# Side-chain swaps in a minibinder against a PemK/MazF family toxin

The target is a type II toxin-antitoxin system PemK/MazF family toxin from Acidimicrobiia.

Target sequence: MRAGDVVRIDFGVPIGSEPGFVRPAVVVTADLVLEARPRTIHVVPITSNTRRRLPTEVPVSAAALDRPSAAQCHLCTVVRIQRVEEGDFGEIGAAALAEVRSLLGDLLDIG

Starting binder: SSKLKEVLRMMDETEEKHEEAKKEIAKLEKEGVDKDIVNEIYAKISLKLSKNVIEATKELKKEAS

The two are predicted to dock like this:
């Protein structure tokens, strides 16, 4: 597992309009931390609902995403590693990951 | 390193607090609070809980470089 990987997450109990089923997400935890085999990781959910272009969303593509998709940086969350479905779902790429990380820093006012 | 262990501990604490917050927010949805309001509350809490981990990870990266 590396930062920028697309994973499928069982988010459990739904919040808002999201039903409680498995959703794609991008891993944003630093590789240095991932190498320590953490119990939890930070992810940014991915949506195929791109009609409403929010300023907090970054367009992304990966092998497992068969539609125009965006990373919803304002929904960045932490999950237990056990919620991550096994498999290879591709990656969003270094440029898109840098945009996601930059936008997260802006949202949190982190320099 | 000790900084890495601290980041790992903070990540575990953040996940626990996040799960607690999800349970409280789910009560609002069951009580009929508008879904857009629920989503906004969730997003703000989730980002706030993650800030400390993100800051600590940036400091860890500086030490490793």
């Amino acid at each position: 597992m590396r930062a920028g990987d697309v994973v499928r997450i069982d988010f459990g109990v739904p919040i808002g309009s999201e039903p409680g089923f498995v959703r794609p997400a991008v891993v944003v935890t630093a590789d240095l931390v991932l190498e320590a085999r953490p119990r939890t990781i930070h992810v940014v959910p991915i949506t195929s609902n791109t009609r409403r272009r929010l300023p907090t969303e970054v367009p992304v593509s990966a092998a497992a995403l068969d539609r125009p998709s965006a990373a919803q940086c304002h929904l960045c969350t932490v999950v237990r590693i056990q919620r991550v479905e096994e498999g290879d779902f591709g990656e969003i790429g270094a440029a898109a990951l840098a945009e996601v990380r930059s936008l997260l820093g802006d949202l949190l006012d982190i320099g | 390193s000790s900084k890495l262990k601290e980041v790992l501990r903070m990540m575990d604490e953040t996940e626990e607090k996040h799960e607690e917050a999800k349970k409280e927010i789910a009560k609002l949805e069951k009580e009929g609070v508008d879904k857009d309001i629920v989503n906004e509350i969730y997003a703000k809490i989730s980002l706030k809980l993650s800030k400390n981990v993100i800051e600590a990870t940036k400091e860890l990266k500086k030490e490793a470089s």

Nothing here rests on measured affinity: the structures and outcomes are all computed predictions.

## E29Q+K35P+N39E

This triple mutant outperforms the starting design in silico and becomes the reference, the design that further swaps are made on and judged against. On binder helix 1, Q29 keeps the hydrogen bond to the backbone of target G16 and adds one to that of P14. On helix 2, P35 lies against target G16 and S17, as the lysine did. Where N39 only grazed that loop, E39 reaches target L75 and E18, despite sharing the latter's charge. No single swap can take the credit here.

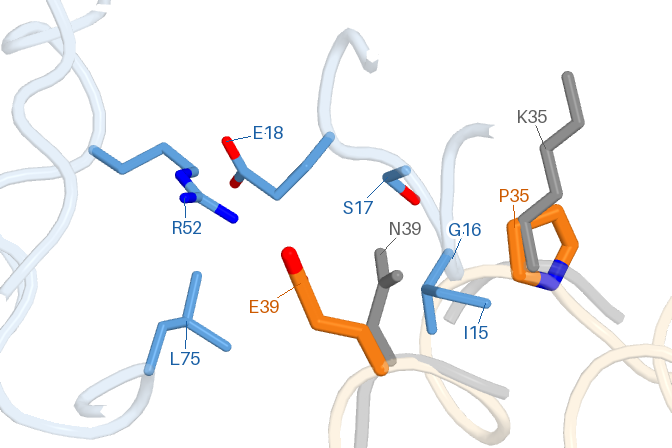
N39E and K35P near target G16, S17, E18 and L75, with old side chains gray, new ones orange and target residues blue. Here and below, any dashes link polar atoms that lie close in one sampled model; some don't hold up in repeat predictions, and the text doesn't count them.

## A43K

The calculation disfavors A43K, so alanine stays. Both side chains rest against target H74 from helix 2, and elsewhere binder D12 loses its hydrogen bond to target T40. The lysine finds no new partner, so it may bring bulk and charge with nothing in return.

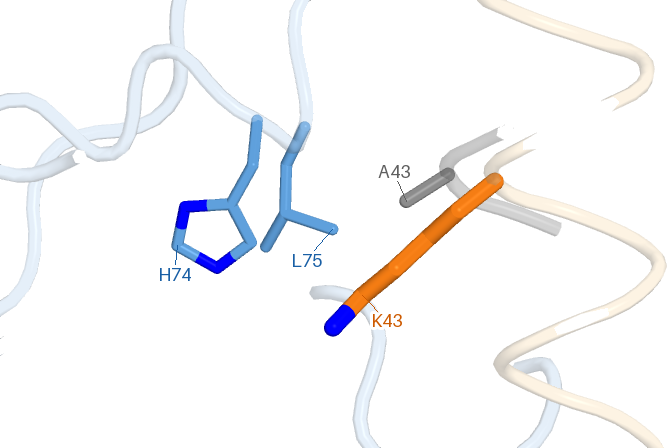
A43K beside target H74 and L75.

## P35K

Restoring lysine with P35K is predicted to be neutral, and the reference keeps proline. K35 touches target G16 but not S17, and binder D36 loses its hydrogen bond to that serine. This suggests that proline contributes little to the gain of the first mutant.

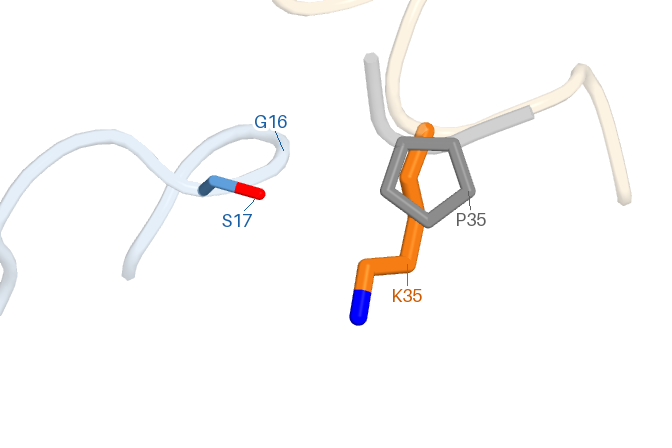
P35K beside target G16 and S17.

## L4F

L4F underperforms in silico and is dropped. Near the start of helix 1, leucine sits against target V33 and A36, and phenylalanine adds L32. However, binder Q29 and V38 lose their packing against target I15 and G16, so the larger ring may shift how the whole binder sits.

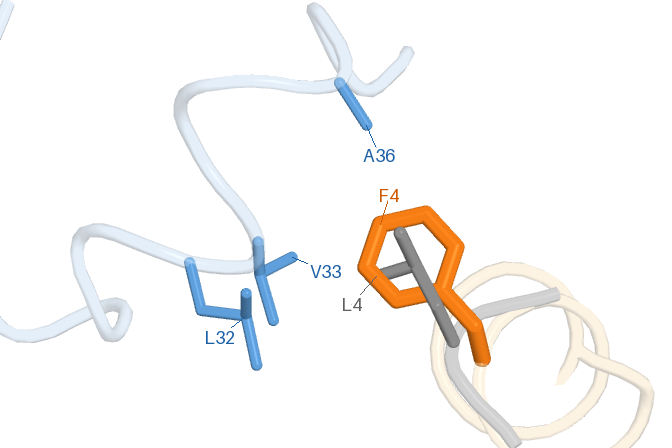
L4F with target L32, V33 and A36.

## E39Q

E39Q makes no appreciable difference in the calculation, and glutamate stays. Glutamine leaves target E18 and L75 and hydrogen-bonds to S17. The two side chains are about equally long, so the negative charge seems dispensable in this background.

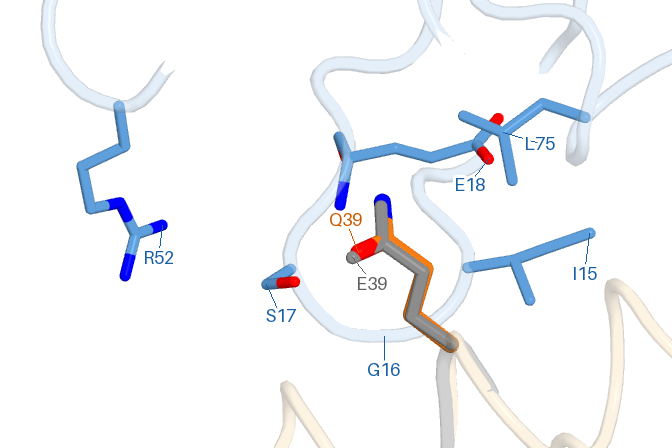
E39Q among target S17, E18, R52 and L75.

## L4I+E15A+P35S

The predicted effect of L4I+E15A+P35S is strongly negative, and none of it is kept. Binder E15, on helix 1, lies across target strand residues T40, V78, V79 and R80 and forms a salt bridge with the arginine. Alanine reaches only T40 and V78. Meanwhile, I4 trades target V33 and A36 for L32, and S35 touches only target G16. The lost salt bridge is a plausible cause, though it is not isolated.

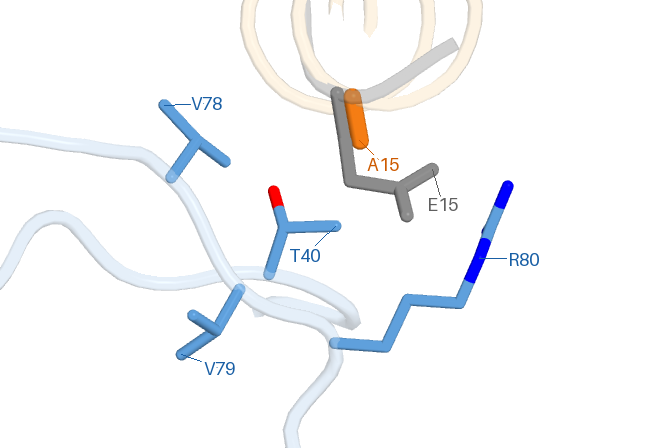
E15A facing target T40, V78, V79 and R80.

## D12A

D12A is predicted to be deleterious, so aspartate remains. From helix 1, D12 leans on target R39 and hydrogen-bonds to T40, while alanine hardly reaches T40. A methyl group cannot accept a hydrogen bond, which probably explains part of the cost.

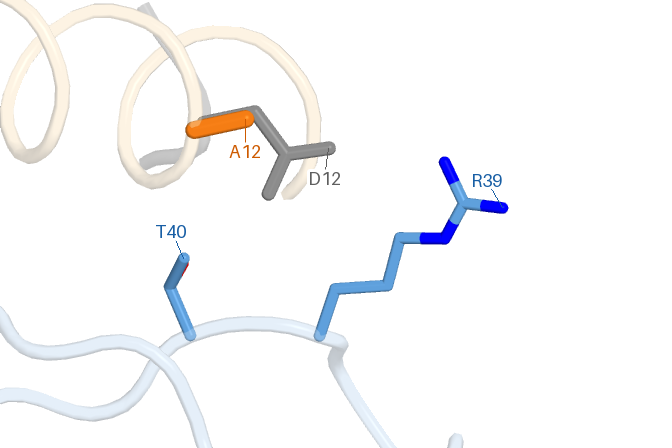
D12A next to target R39 and T40.

## I25V+E39N+K51M

This mutant underperforms by a wide margin in silico and is discarded. On helix 1, the shorter V25 nearly loses touch with target I15. N39 leaves target E18 and L75 for G16 and S17. On helix 2, M51 still touches target L108, but gives up lysine's hydrogen bond to that backbone and its contact with I110. Any of these changes could contribute.

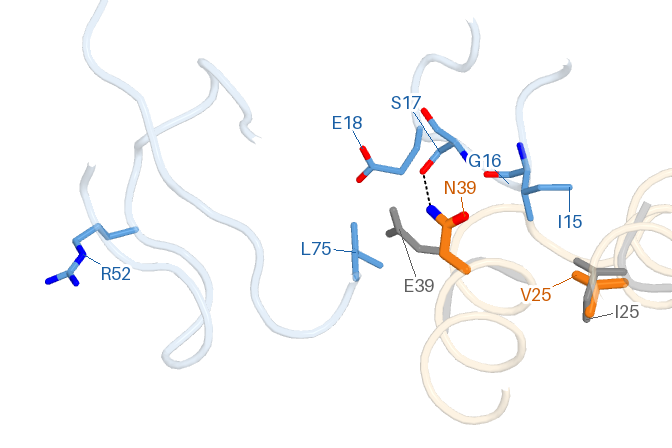
E39N and I25V around target I15, G16, S17, E18 and L75.

## M11L

M11L comes out level with the reference in the calculation and is not adopted. This helix 1 side chain moves from target V33 to T40, apparently exchanging one modest packing contact for another.

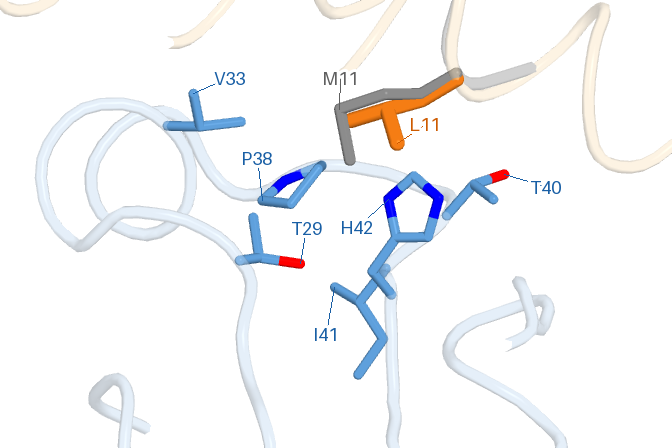
M11L near target V33, P38, T40 and I41.

## M11I+H18T+L47D

The calculation strongly disfavors M11I+H18T+L47D, and it is set aside. The mutant cannot be placed reliably on the target, so its contacts are unknown. In the reference, binder M11 touches target V33, H18 hydrogen-bonds to target T77 and lies against V78, and L47 meets target H74, L107 and L108. A short carboxylate beside two leucines could be costly, as could losing the histidine's reach.

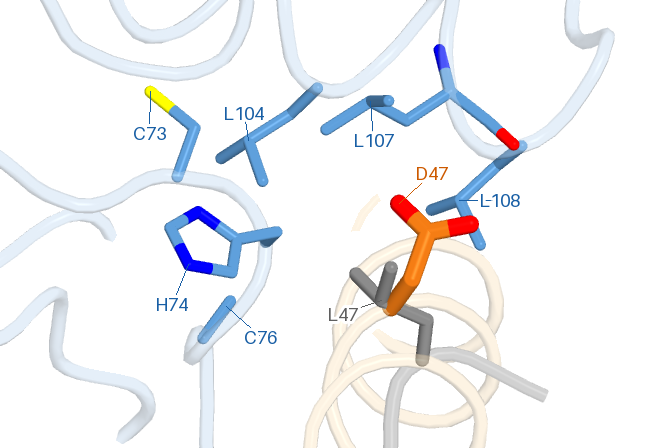
L47D laid onto the earlier design's pose, near target H74, L104, L107 and L108.

## K22T

The predicted effect of K22T is negligible, and lysine stays. From helix 1, K22 hydrogen-bonds to the backbone of target F11 but also sits near the positive R83. Threonine makes no lasting target contact, so the lost bond and the relieved repulsion may cancel.

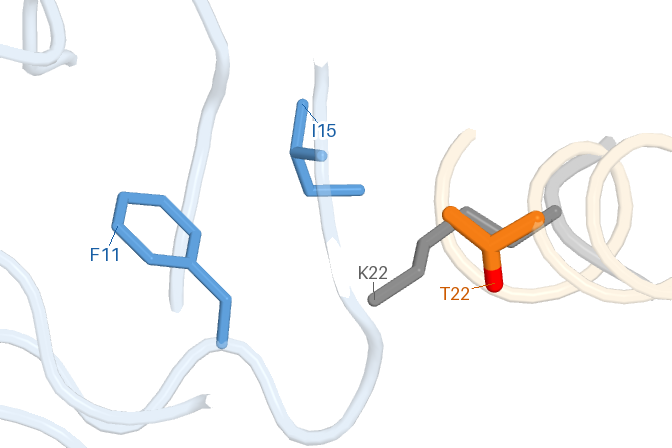
K22T with target F11 and I15.

## V7A+I54W+A64L

Together these swaps are predicted to be neutral, leaving the reference unchanged. On helix 2, W54 keeps isoleucine's contacts with target L108 and I110 and adds R101, L104 and G105, while L64 settles against target L32, which alanine only brushed. On helix 1, A7 loses valine's contact with target V33. Either gains and losses offset each other, or the added surface is worth little.

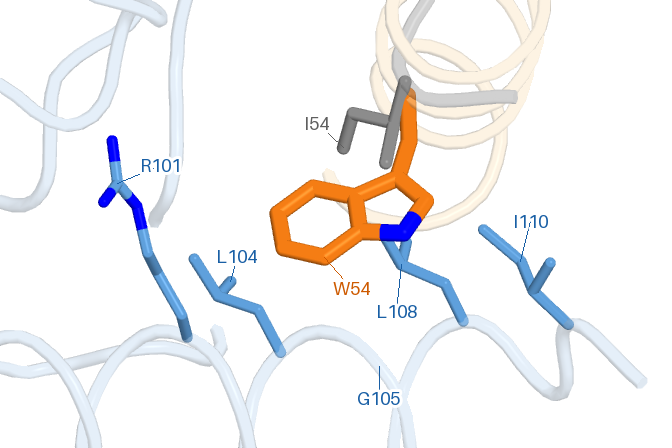
I54W against target R101, L104, G105, L108 and I110.

## L47M

L47M is neither favored nor disfavored by the calculation, so it is not carried forward. Methionine keeps leucine's contacts with target H74, L107 and L108 and adds L104. Extra hydrophobic contact at this helix 2 position brings no evident benefit.

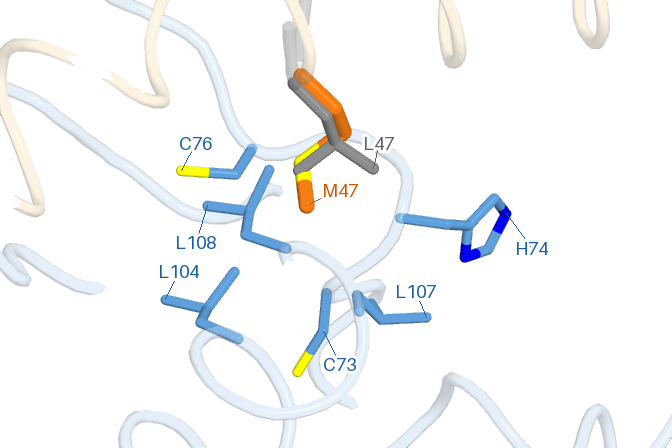
L47M among target H74, L104, L107 and L108.

## L47R

L47R is predicted to be beneficial and becomes the new reference. Arginine keeps the contact with target L108, loses H74 and L107, and shows no salt bridge, so its own contacts do not explain the gain. Elsewhere, binder M11 picks up target I41 and binder K22 picks up target V13, while Q29 loses some of its hold on the target loop. A small change in seating is one possible reason.

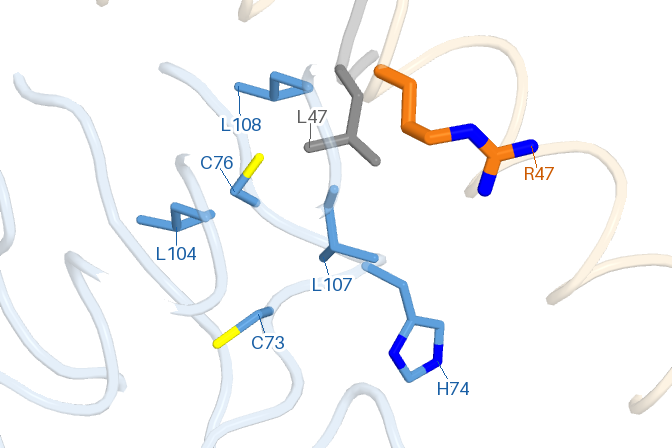
L47R with target H74, L104, L107 and L108.

## M11S

Against the new reference, M11S is neutral in silico, and methionine stays. Serine replaces packing against target V33 and I41 with a hydrogen bond to T40. Together with M11L, this suggests a position that accepts quite different side chains.

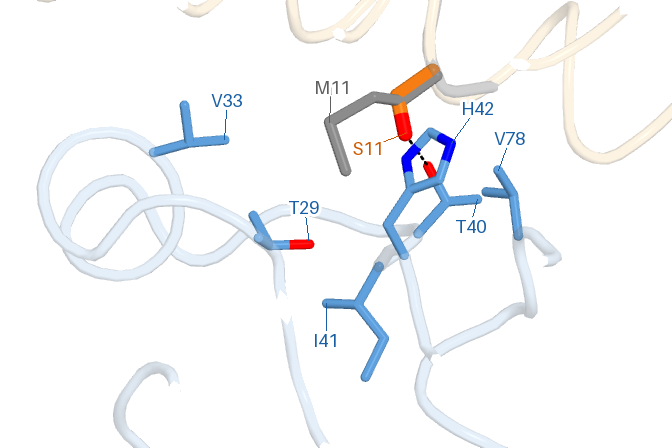
M11S near target V33, T40 and I41.

## E39N

On its own, E39N has a strongly negative predicted effect and is rejected. In this reference, binder E39 forms a salt bridge with target R52, hydrogen-bonds to H74 and touches G16 and L75, although target E57 is close by. Asparagine retains only G16 and bonds to S17 instead, and binder D12 loses its bond to target T40.

Since glutamine was tolerated, side-chain length may matter more than charge. That inference is tentative, because glutamine also turned toward S17 and was tested before L47R.

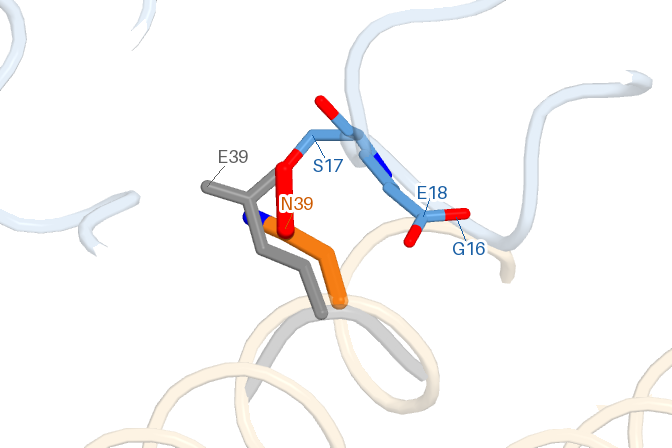
E39N near target G16, S17 and E18, with the old binder laid onto the new pose.

## A26I+R47L+K51F

A26I+R47L+K51F underperforms in silico and is not kept. On helix 1, I26 fits against target V13 and I15, where alanine only skimmed V13. L47 regains target H74 and L107, and F51 touches target I110 as lysine did. Undoing the favorable L47R swap could account for the decline, so the effects of the other swaps remain unclear.

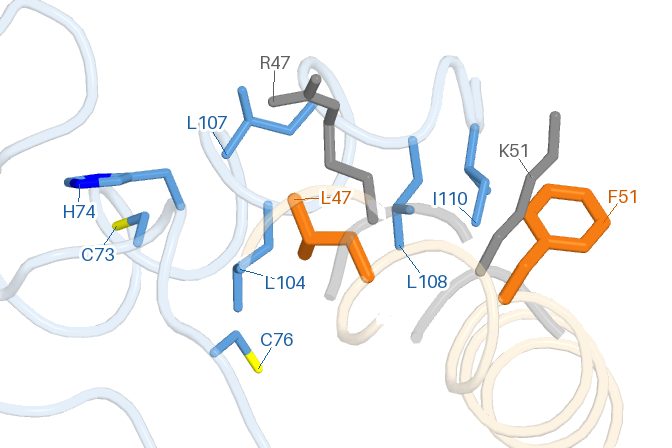
R47L and K51F beside target H74, L107, L108 and I110.

## E15A+H18A+Y42W

This combination is predicted to be highly deleterious, and the reference stands. A15 keeps only target T40 and loses the salt bridge to R80, while A18 gives up target T77 and V78. On helix 2, W42 still touches target I15 but lacks tyrosine's hydrogen bond to T77. Each swap removes a polar link to the same target strand, which probably explains the size of the loss, though their shares cannot be separated.

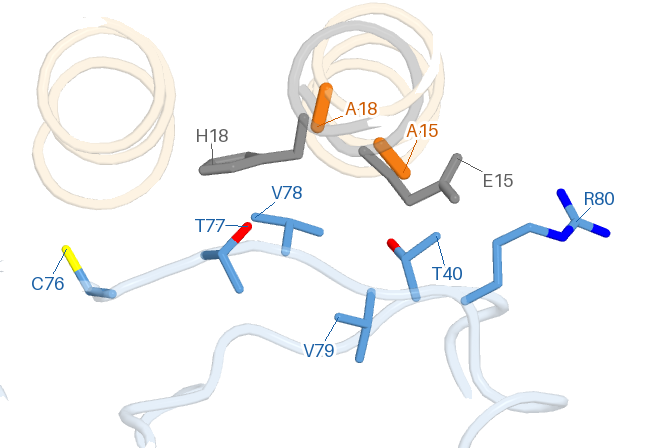
E15A and H18A facing target T40, T77, V78 and R80.

## The resulting design and what the predictions favor

The best design overall is E29Q+K35P+N39E+L47R, which outperforms the start in silico and has a confidently modelled interface.

Final binder: SSKLKEVLRMMDETEEKHEEAKKEIAKLQKEGVDPDIVEEIYAKISRKLSKNVIEATKELKKEAS

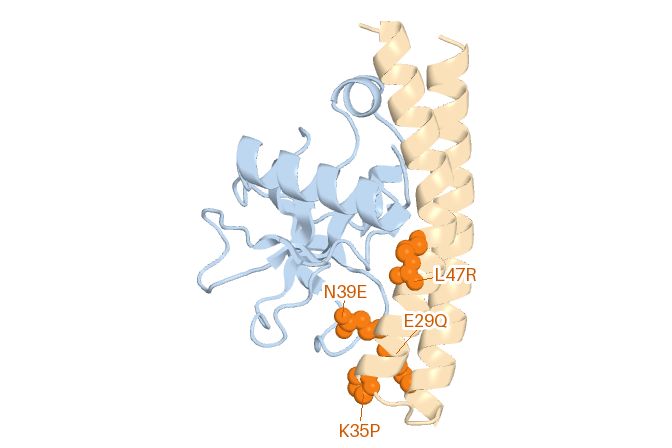
The whole final complex, with the target pale blue, the binder pale orange and side chains that differ from the start as orange spheres.

On binder helix 1, the predictions favor polar side chains matched to the target's strands: D12 for target T40, E15 for target R80 and H18 for target T77. D12 is supported by a single swap, while the case for E15 and H18 comes from combined mutants. At position 4, leucine is preferred to phenylalanine against target V33 and A36.

On helix 2, they favor a long polar side chain at position 39, where glutamate reaches target R52 and H74, and arginine over leucine at position 47, beside target L108. Binder Y42, K51 and I54 also line the modelled interface, the first at target I15 and T77 and the others at I110, but none is tested alone. Binder positions 11, 22 and 35 tolerate the single swaps tried.

The calculations argue against asparagine at 39, alanine at 12 and lysine at 43. Less directly, they disfavor aspartate at 47 and stripping the polar links to the target strand from T77 to R80. Added hydrophobic contact is a poor guide here, since the mutants carrying F4, I26, M47 or W54 all gain some without any predicted improvement.